# Tuning a nanobody against a cytochrome c domain protein

The nanobody covers a largely helical surface of its target, where acidic side chains lie among small hydrophobic patches and flanking loops. The target is a Cytochrome C Planctomycete-type domain-containing protein from Chromatiaceae.

Target sequence: MKTTMNASVIVLPLAMCLSACGQQPNVTFKKDVQPILNTHCAECHLKGGQGFEASGFLVESYESVMKGTKFGPVVVAGDPLSSSLYRLVAGEVDQSIRMPHGKDPISETQIATIEQWIEQGAKKD

Starting nanobody: EVQLVESGGGLVQAGESLRLSCAASGSISSINSTGWYRQPPGKQREGVAAIYKNRGAAYAESVKGRFAISKANAKNTVYLQMNSLRPEDTAVYYCKVYYNNQYYWGQGTQVTVSS

Co-folded model of the target and the binder:
Amino acid sequence: MKTTMNASVIVLPLAMCLSACGQQPNVTFKKDVQPILNTHCAECHLKGGQGFEASGFLVESYESVMKGTKFGPVVVAGDPLSSSLYRLVAGEVDQSIRMPHGKDPISETQIATIEQWIEQGAKKD
Amino acid sequence: EVQLVESGGGLVQAGESLRLSCAASGSISSINSTGWYRQPPGKQREGVAAIYKNRGAAYAESVKGRFAISKANAKNTVYLQMNSLRPEDTAVYYCKVYYNNQYYWGQGTQVTVSS
């Protein structure tokens, strides 16, 4: 009689741990935000771009993003509602100043990534 | 799936108060990041108030001192107390919850403030 084969039932608990995700992921500038900015914002917000010439906002690095525009910072760490970077990309501003200017909005997933980055403290890494 | 149901909107006179509620249902363990947003007639949606996990409550400048956001985690419900209402507060009000890497929005509740 071979009763020792019932040990395979114990494996099921591991799969349930993976399905119980309520965790917010760590969102960093380098891994998560920089690629969004490179894809959607760099055309206008690198040196020589019309967005840079208008506002002084460069998207080339963490340091330039945190420096903000000639009018002030665009990120208030921990407070997306007060952060103009979030409001501009979310379209929660006058339509004439929404970003990307003259283009379709970035995706809701990308907006959420930027919001979560700011809420988590706008970490570089 | 998470579903949000707003309630408490309506027609009121300037200076009166309303309390909005947003009940979250479905597979949600807690509300970490949430807020109230509004879309005035003919304008874009704008942020009104938010609760952030590490910061607590934040408010748009136009509503500071008049509106208060709160939550009851045991009920998975978010509230917006709106005092001293003005005609410019007229809008459809939406709650938003961020959960499991996704935004969830309610269907909206109309608030109309007549002068």

All structures and binding effects here are computed rather than measured. Numbering runs sequentially along each chain, without an antibody scheme. Target residues are labelled as such, and all others are the binder's. Each trial alters the parent sequence, meaning the best design so far.

## Trial 1

Problem: Would A58S with Y98F strengthen the binder's predicted grip?

Solution: No, it weakens the modelled grip, and the parent sequence stays. In CDR2, A58 grazes target D79 and L81, while Y98 in CDR3 rests against target Q24, A112 and Q116. The swaps add a hydroxyl at one site and remove one at the other. The variant cannot be placed reliably on the target, so contacts do not reveal which matters.

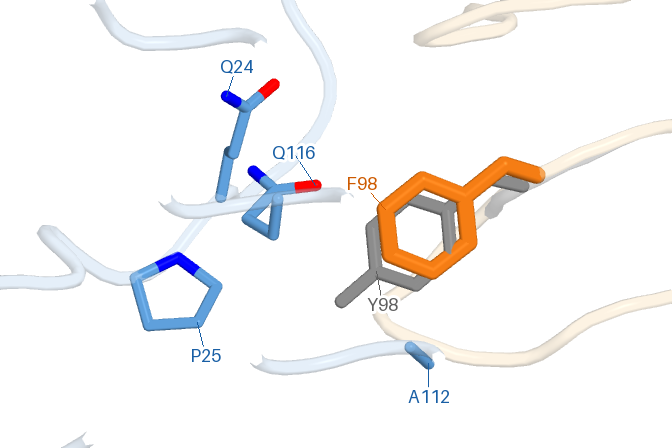
Y98F is shown near target Q24, A112 and Q116, with the old side chain gray, the new one orange and target residues blue. These views use one predicted model apiece and draw its polar contacts as dashes; the text follows the consensus of the predictions, so the two can differ.

## Trial 2

Problem: How is predicted binding affected by Y52L with K53R?

Solution: Very negatively, so neither swap is kept. In CDR2, Y52 lies against target D79, P80, L81 and E119 and hydrogen-bonds to the target L81 backbone. K53 bonds to target E119 through its own backbone, which arginine could also do. No dependable pose emerges, but losing tyrosine's ring and hydroxyl seems the likelier cause.

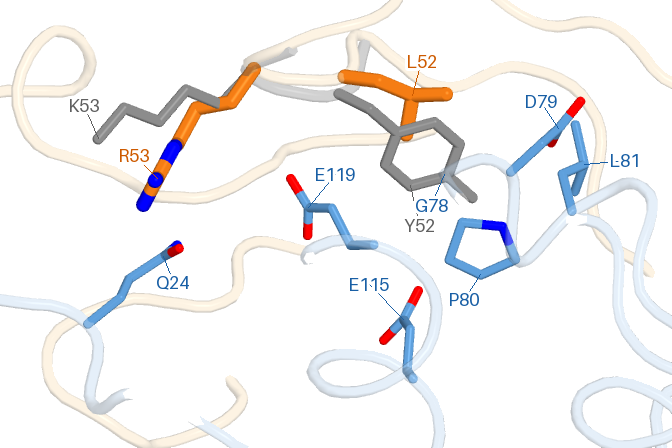
Y52L and K53R are overlaid on the parent pose near target D79, P80, L81 and E119.

## Trial 3

Problem: Is the combination A58G, N100D and Y103R predicted to be affinity-enhancing, affinity-reducing or affinity-neutral?

Solution: Strongly affinity-reducing in the prediction, and discarded. In CDR3, Y103 covers target E108, I111, A112 and E115, hydrogen-bonding to the last. A58 makes only glancing contact, and N100 nothing steady. The variant's placement is uncertain, but flexible arginine may fit this helix less well than a flat ring, despite the nearby acids.

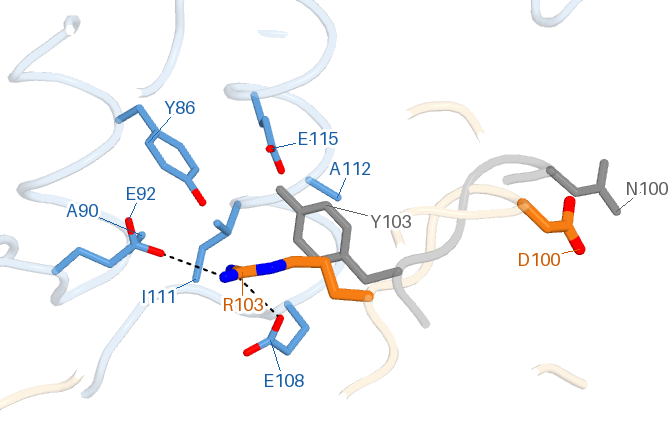
Y103R and N100D appear with target E108, I111, A112 and E115.

## Trial 4

Problem: Would S33R, Y98F and N101D tighten the modelled hold on the target?

Solution: No, the predicted hold is far weaker, and the parent sequence stands. S33 in CDR1 hydrogen-bonds to target E119, Y98 leans on the same helix, and N101 in CDR3 has no lasting partner. Arginine might crowd serine's site, and aspartate adds negative charge near an acidic surface. Without a trustworthy structure, both explanations are tentative.

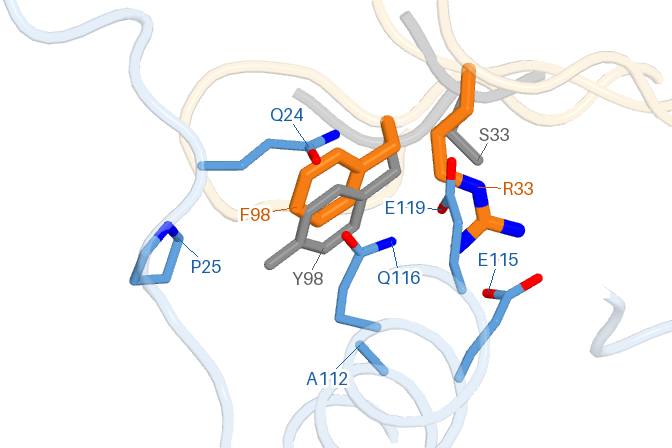
S33R and Y98F are laid onto the parent pose beside target Q24, A112, Q116 and E119.

## Trial 5

Problem: How does computed binding respond to Y52T, K96H and Y98H?

Solution: It falls sharply, and the swaps are dropped. K96 in CDR3 hydrogen-bonds to target Y86 and forms a salt bridge with target E115. Histidine, shorter and mostly neutral, probably cannot do both. Threonine also offers target P80 and L81 less surface than Y52. The new arrangement is unresolved, so no single swap can be blamed.

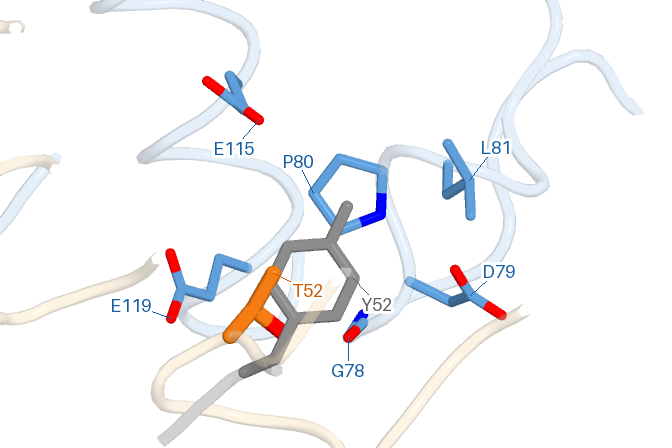
Y52T is superimposed on the parent pose near target D79, P80 and L81.

## Trial 6

Problem: Which prediction fits Y52R, K96R and Y98L: affinity-enhancing, affinity-reducing or affinity-neutral?

Solution: Affinity-reducing, by a wide computed margin, so nothing carries forward. Two rings that lie against the target disappear. Arginine preserves the charge K96 presents to target E115, but changes its reach and shape. No clear binding mode results, suggesting that positive charge alone cannot replace a close fit.

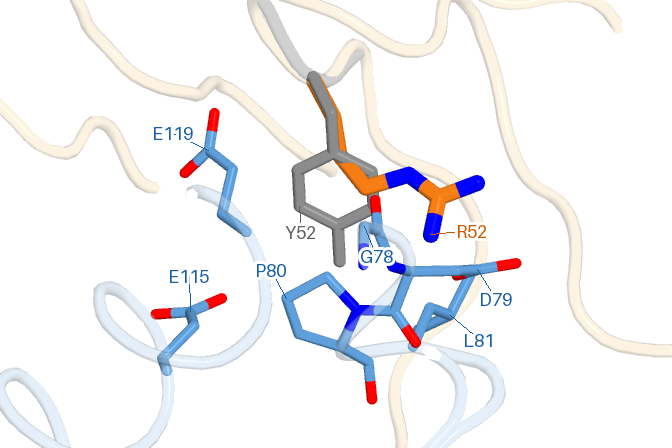
Y52R is placed on the parent pose among target D79, P80, L81 and E119.

## Trial 7

Problem: Would K96S, Y99I and N101Y give CDR3 a stronger predicted grip?

Solution: No, the modelled grip weakens greatly, and the parent sequence remains. Y99 only brushes target G22, and N101 has no stable contact. Serine cannot reproduce the salt bridge from K96 to target E115, making that swap the leading suspect, although the variant's own contacts are unknown.

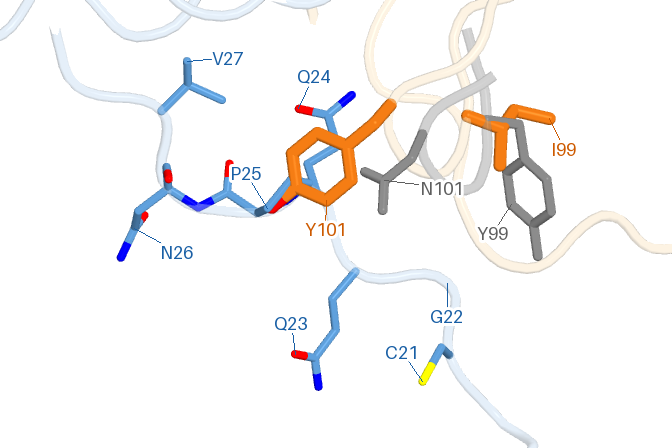
N101Y and Y99I are overlaid on the parent pose near target G22, Q24 and V27.

## Trial 8

Problem: How is expected binding affected by Y52R, Y99D and Y103L?

Solution: Negatively, and by a lot, so the set is rejected. Y52 and Y103 each supply both broad contact and a hydrogen bond, to the target L81 backbone and target E115 respectively. Their loss plausibly outweighs the change at peripheral Y99, but there is no reliable pose to confirm it.

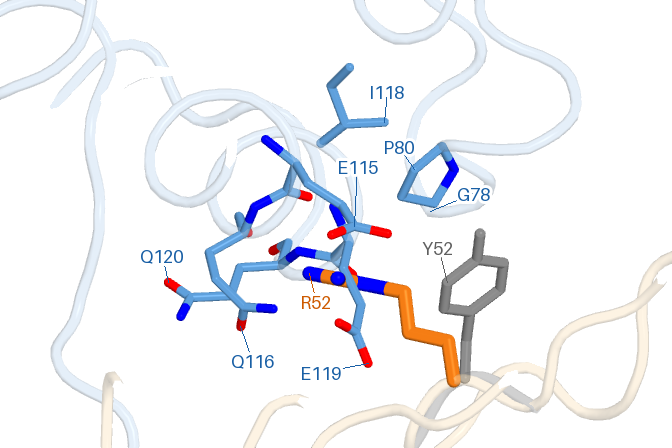
Y52R is mapped onto the parent pose with target G78, P80, E115 and E119.

## Trial 9

Problem: How would you categorise the computed effect of A58R with Y98N: affinity-enhancing, affinity-reducing or affinity-neutral?

Solution: Affinity-enhancing in the prediction, and both swaps enter the parent sequence. Where alanine hardly reached, R58 lies against target D79 and forms a salt bridge. N98 trades tyrosine's packing for hydrogen bonds to target E115 and the target A112 backbone. Either swap could help by supplying a well-placed polar partner.

The pose also shifts. N32 in CDR1 now touches and hydrogen-bonds to target Q116, S33 loses its bond to target E119, and Y52 exchanges packing against target L81 for target E115.

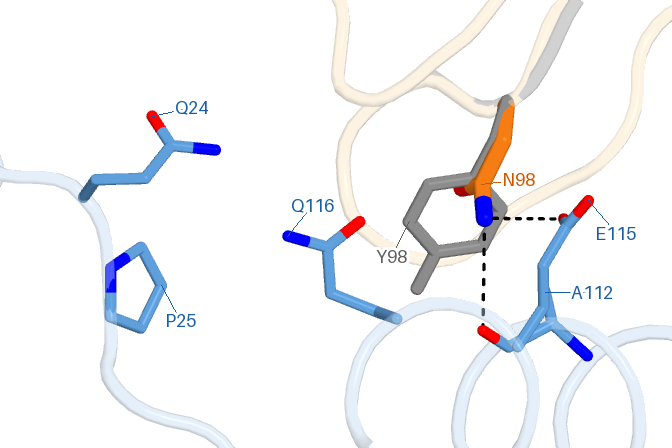
Y98N is shown with target Q24, A112, E115 and Q116.

## Trial 10

Problem: Would N32F, R58L and Q102V strengthen the modelled grip?

Solution: No, predicted binding weakens, and the parent sequence is retained. F32 rests on target Q116 and E119 but lacks asparagine's hydrogen bonds to target Q24 and Q116. L58 still touches target D79 without a salt bridge, and V102 in CDR3 loses glutamine's contact with target M5. Elsewhere, N98 loses both hydrogen bonds and framework R45 its bridge to target E92. Hydrophobic contact apparently fails to repay these polar losses.

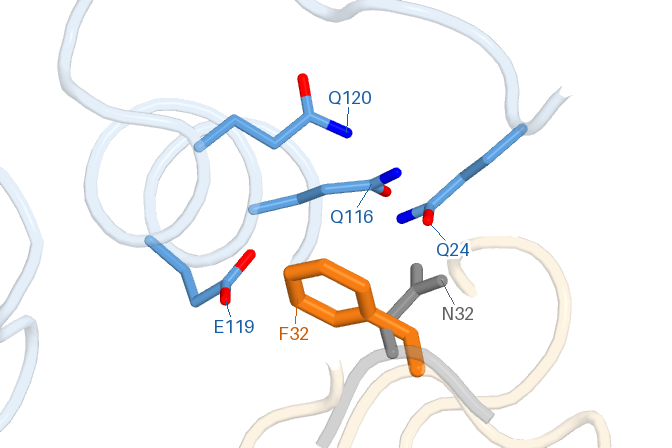
N32F appears beside target Q24, Q116 and E119.

## Trial 11

Problem: How is predicted binding affected by S33T, N101R and Y103H?

Solution: Positively, and all three join the parent sequence. N101 only skimmed the surface, whereas R101 lies along target V27 and T113, forms a salt bridge with target D32 and bonds through its backbone to target Q116. H103 keeps a ring against target E108, I111 and A112, hydrogen-bonding to target E108 as well as E115. T33, like the serine before it, makes only light contact.

Y52 regains packing against target L81, and the N100 backbone bonds to target Q24, while N32 releases target Q116. The added CDR3 contacts plausibly explain the gain, though no swap is tested alone.

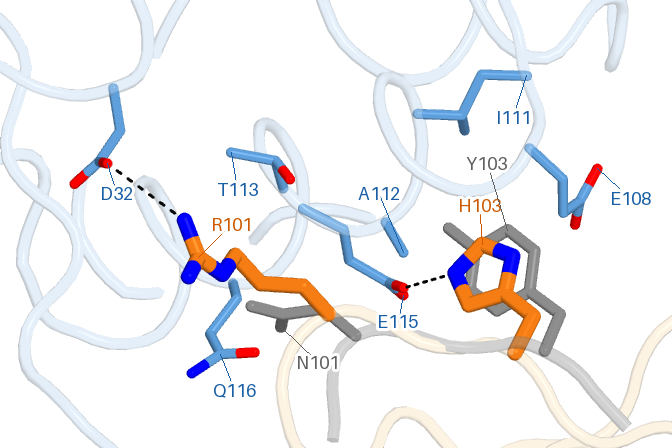
Y103H and N101R are shown with target D32, E108, T113 and E115.

## Trial 12

Problem: Are Y52A, N100V and Q102R together expected to enhance affinity, reduce it or leave it unchanged?

Solution: They reduce predicted affinity severely and are set aside. Alanine removes the ring that Y52 spreads across target D79, P80, L81 and E119. The other swaps may disturb hydrogen bonds from the N100 backbone to target Q24 and from Q102 to target T109. The variant finds no convincing position, leaving these explanations open.

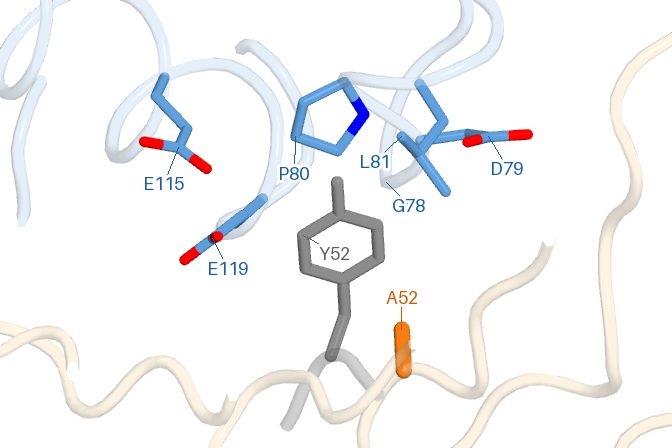
Y52A is drawn among target D79, P80, L81 and E119.

## Trial 13

Problem: Would N32F with N54G firm up the predicted grip?

Solution: No, computed binding stays roughly where it was, and the parent sequence is unchanged. Neither N32 nor N54 in CDR2 has a steady partner at this stage. F32 just grazes target Q24, and G54 remains free. T33 gains a hydrogen bond to target E119, with no evident net benefit.

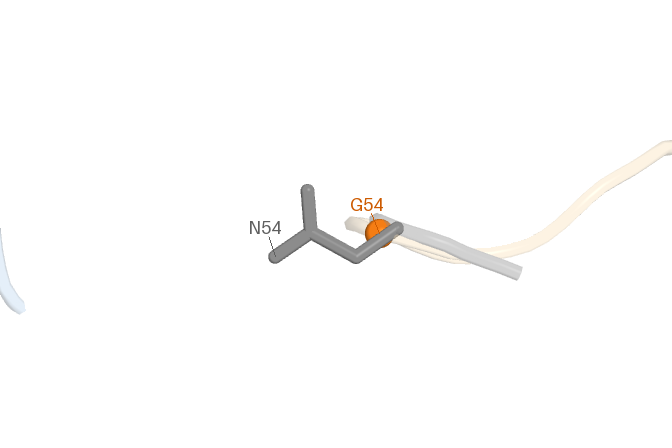
N54G is shown with no target residue close enough to draw.

## Trial 14

Problem: How does modelled binding change with T33I, Y52R and K53R?

Solution: It drops steeply, so none is adopted. Isoleucine removes a hydroxyl near target E119, while the backbone bond from K53 to that residue need not depend on the side chain. The new pose is uncertain, but losing the fit of Y52 around target P80 would match the earlier results at this position.

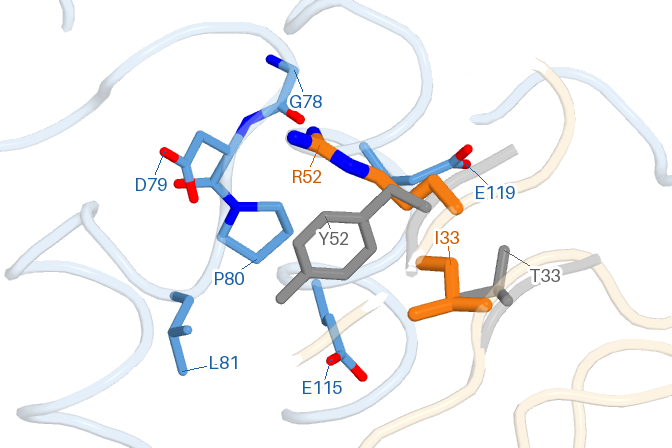
Y52R and T33I are overlaid on the parent pose near target P80, L81 and E119.

## Trial 15

Problem: Which predicted category suits Y59T, K96P and Y99R: affinity-enhancing, affinity-reducing or affinity-neutral?

Solution: Heavily affinity-reducing as computed, and the parent sequence holds. Y59 in CDR2 lightly touches target L81, and Y99 now rests on target Q24. Proline removes the amine that links K96 to target Y86 and E115, and may distort the base of CDR3. No dependable structure is available to separate these effects.

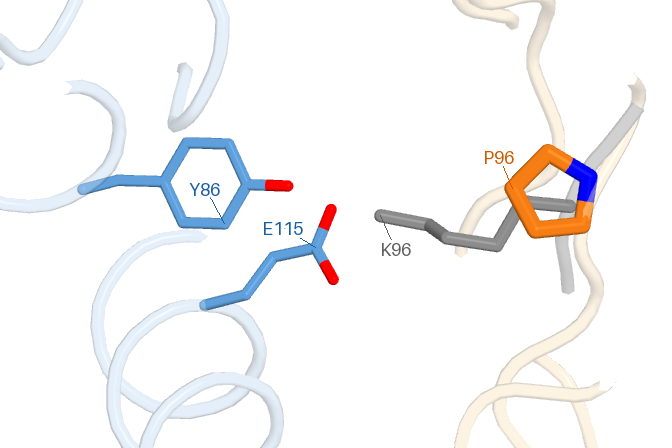
K96P is laid onto the parent pose beside target Y86 and E115.

## Trial 16

Problem: Would N32F, K53R and R55K strengthen how the binder is predicted to grip the target?

Solution: Yes, modelled binding strengthens, and all three are kept. The contacts do not explain why. F32, like N32, has no steady partner, R53 retains the backbone bond to target E119, and K55 in CDR2 sits against target G78 as arginine did.

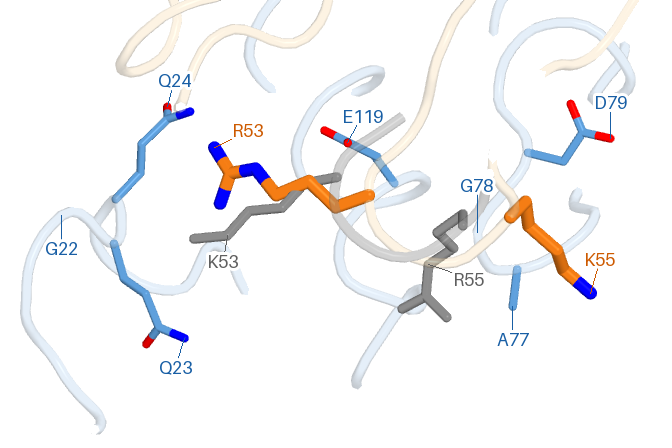
R55K and K53R appear with target A77, G78, D79 and E119.

## What the target wants

The best design comes from trial 16, with a confidently modelled interface and far better predicted binding than the start. It carries N32F, S33T, K53R, R55K, A58R, Y98N, N101R and Y103H.

Final sequence: EVQLVESGGGLVQAGESLRLSCAASGSISSIFTTGWYRQPPGKQREGVAAIYRNKGARYAESVKGRFAISKANAKNTVYLQMNSLRPEDTAVYYCKVNYNRQHYWGQGTQVTVSS

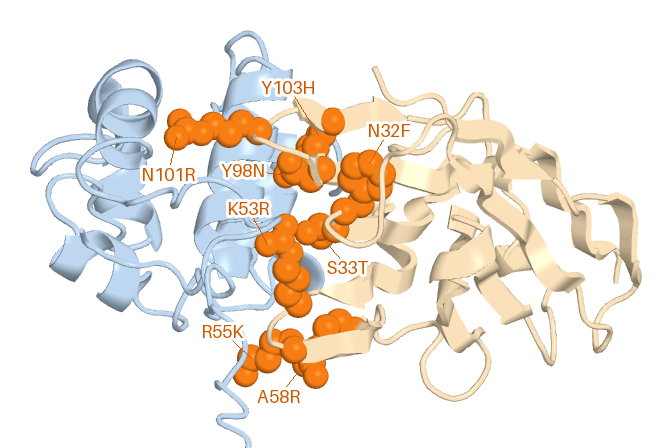
The final complex shows the target in pale blue and the binder in pale orange, with side chains that differ from the start as orange spheres.

The predictions favor tyrosine at binder position 52, against target D79 to L81, and lysine at 96, linking target Y86 and E115. Every variant replacing either fares far worse, although each also contains other swaps.

Around these, they favor side chains that meet particular target acids: arginine at 58 for target D79, arginine at 101 for target D32, asparagine at 98 for target E115, and a small hydroxyl-bearing residue at 33 for target E119. Position 103 appears to suit a hydrogen-bonding ring, such as histidine or tyrosine. The framework also takes part, with Y37 and R45 meeting target E92 and W105 bonding to target E108.

The predictions discourage trading these polar partners for purely hydrophobic side chains, or replacing the rings at 52 and 103 with arginine simply because the target is acidic. Added positive charge appears most useful where it reaches an acid while leaving those close-fitting contacts intact.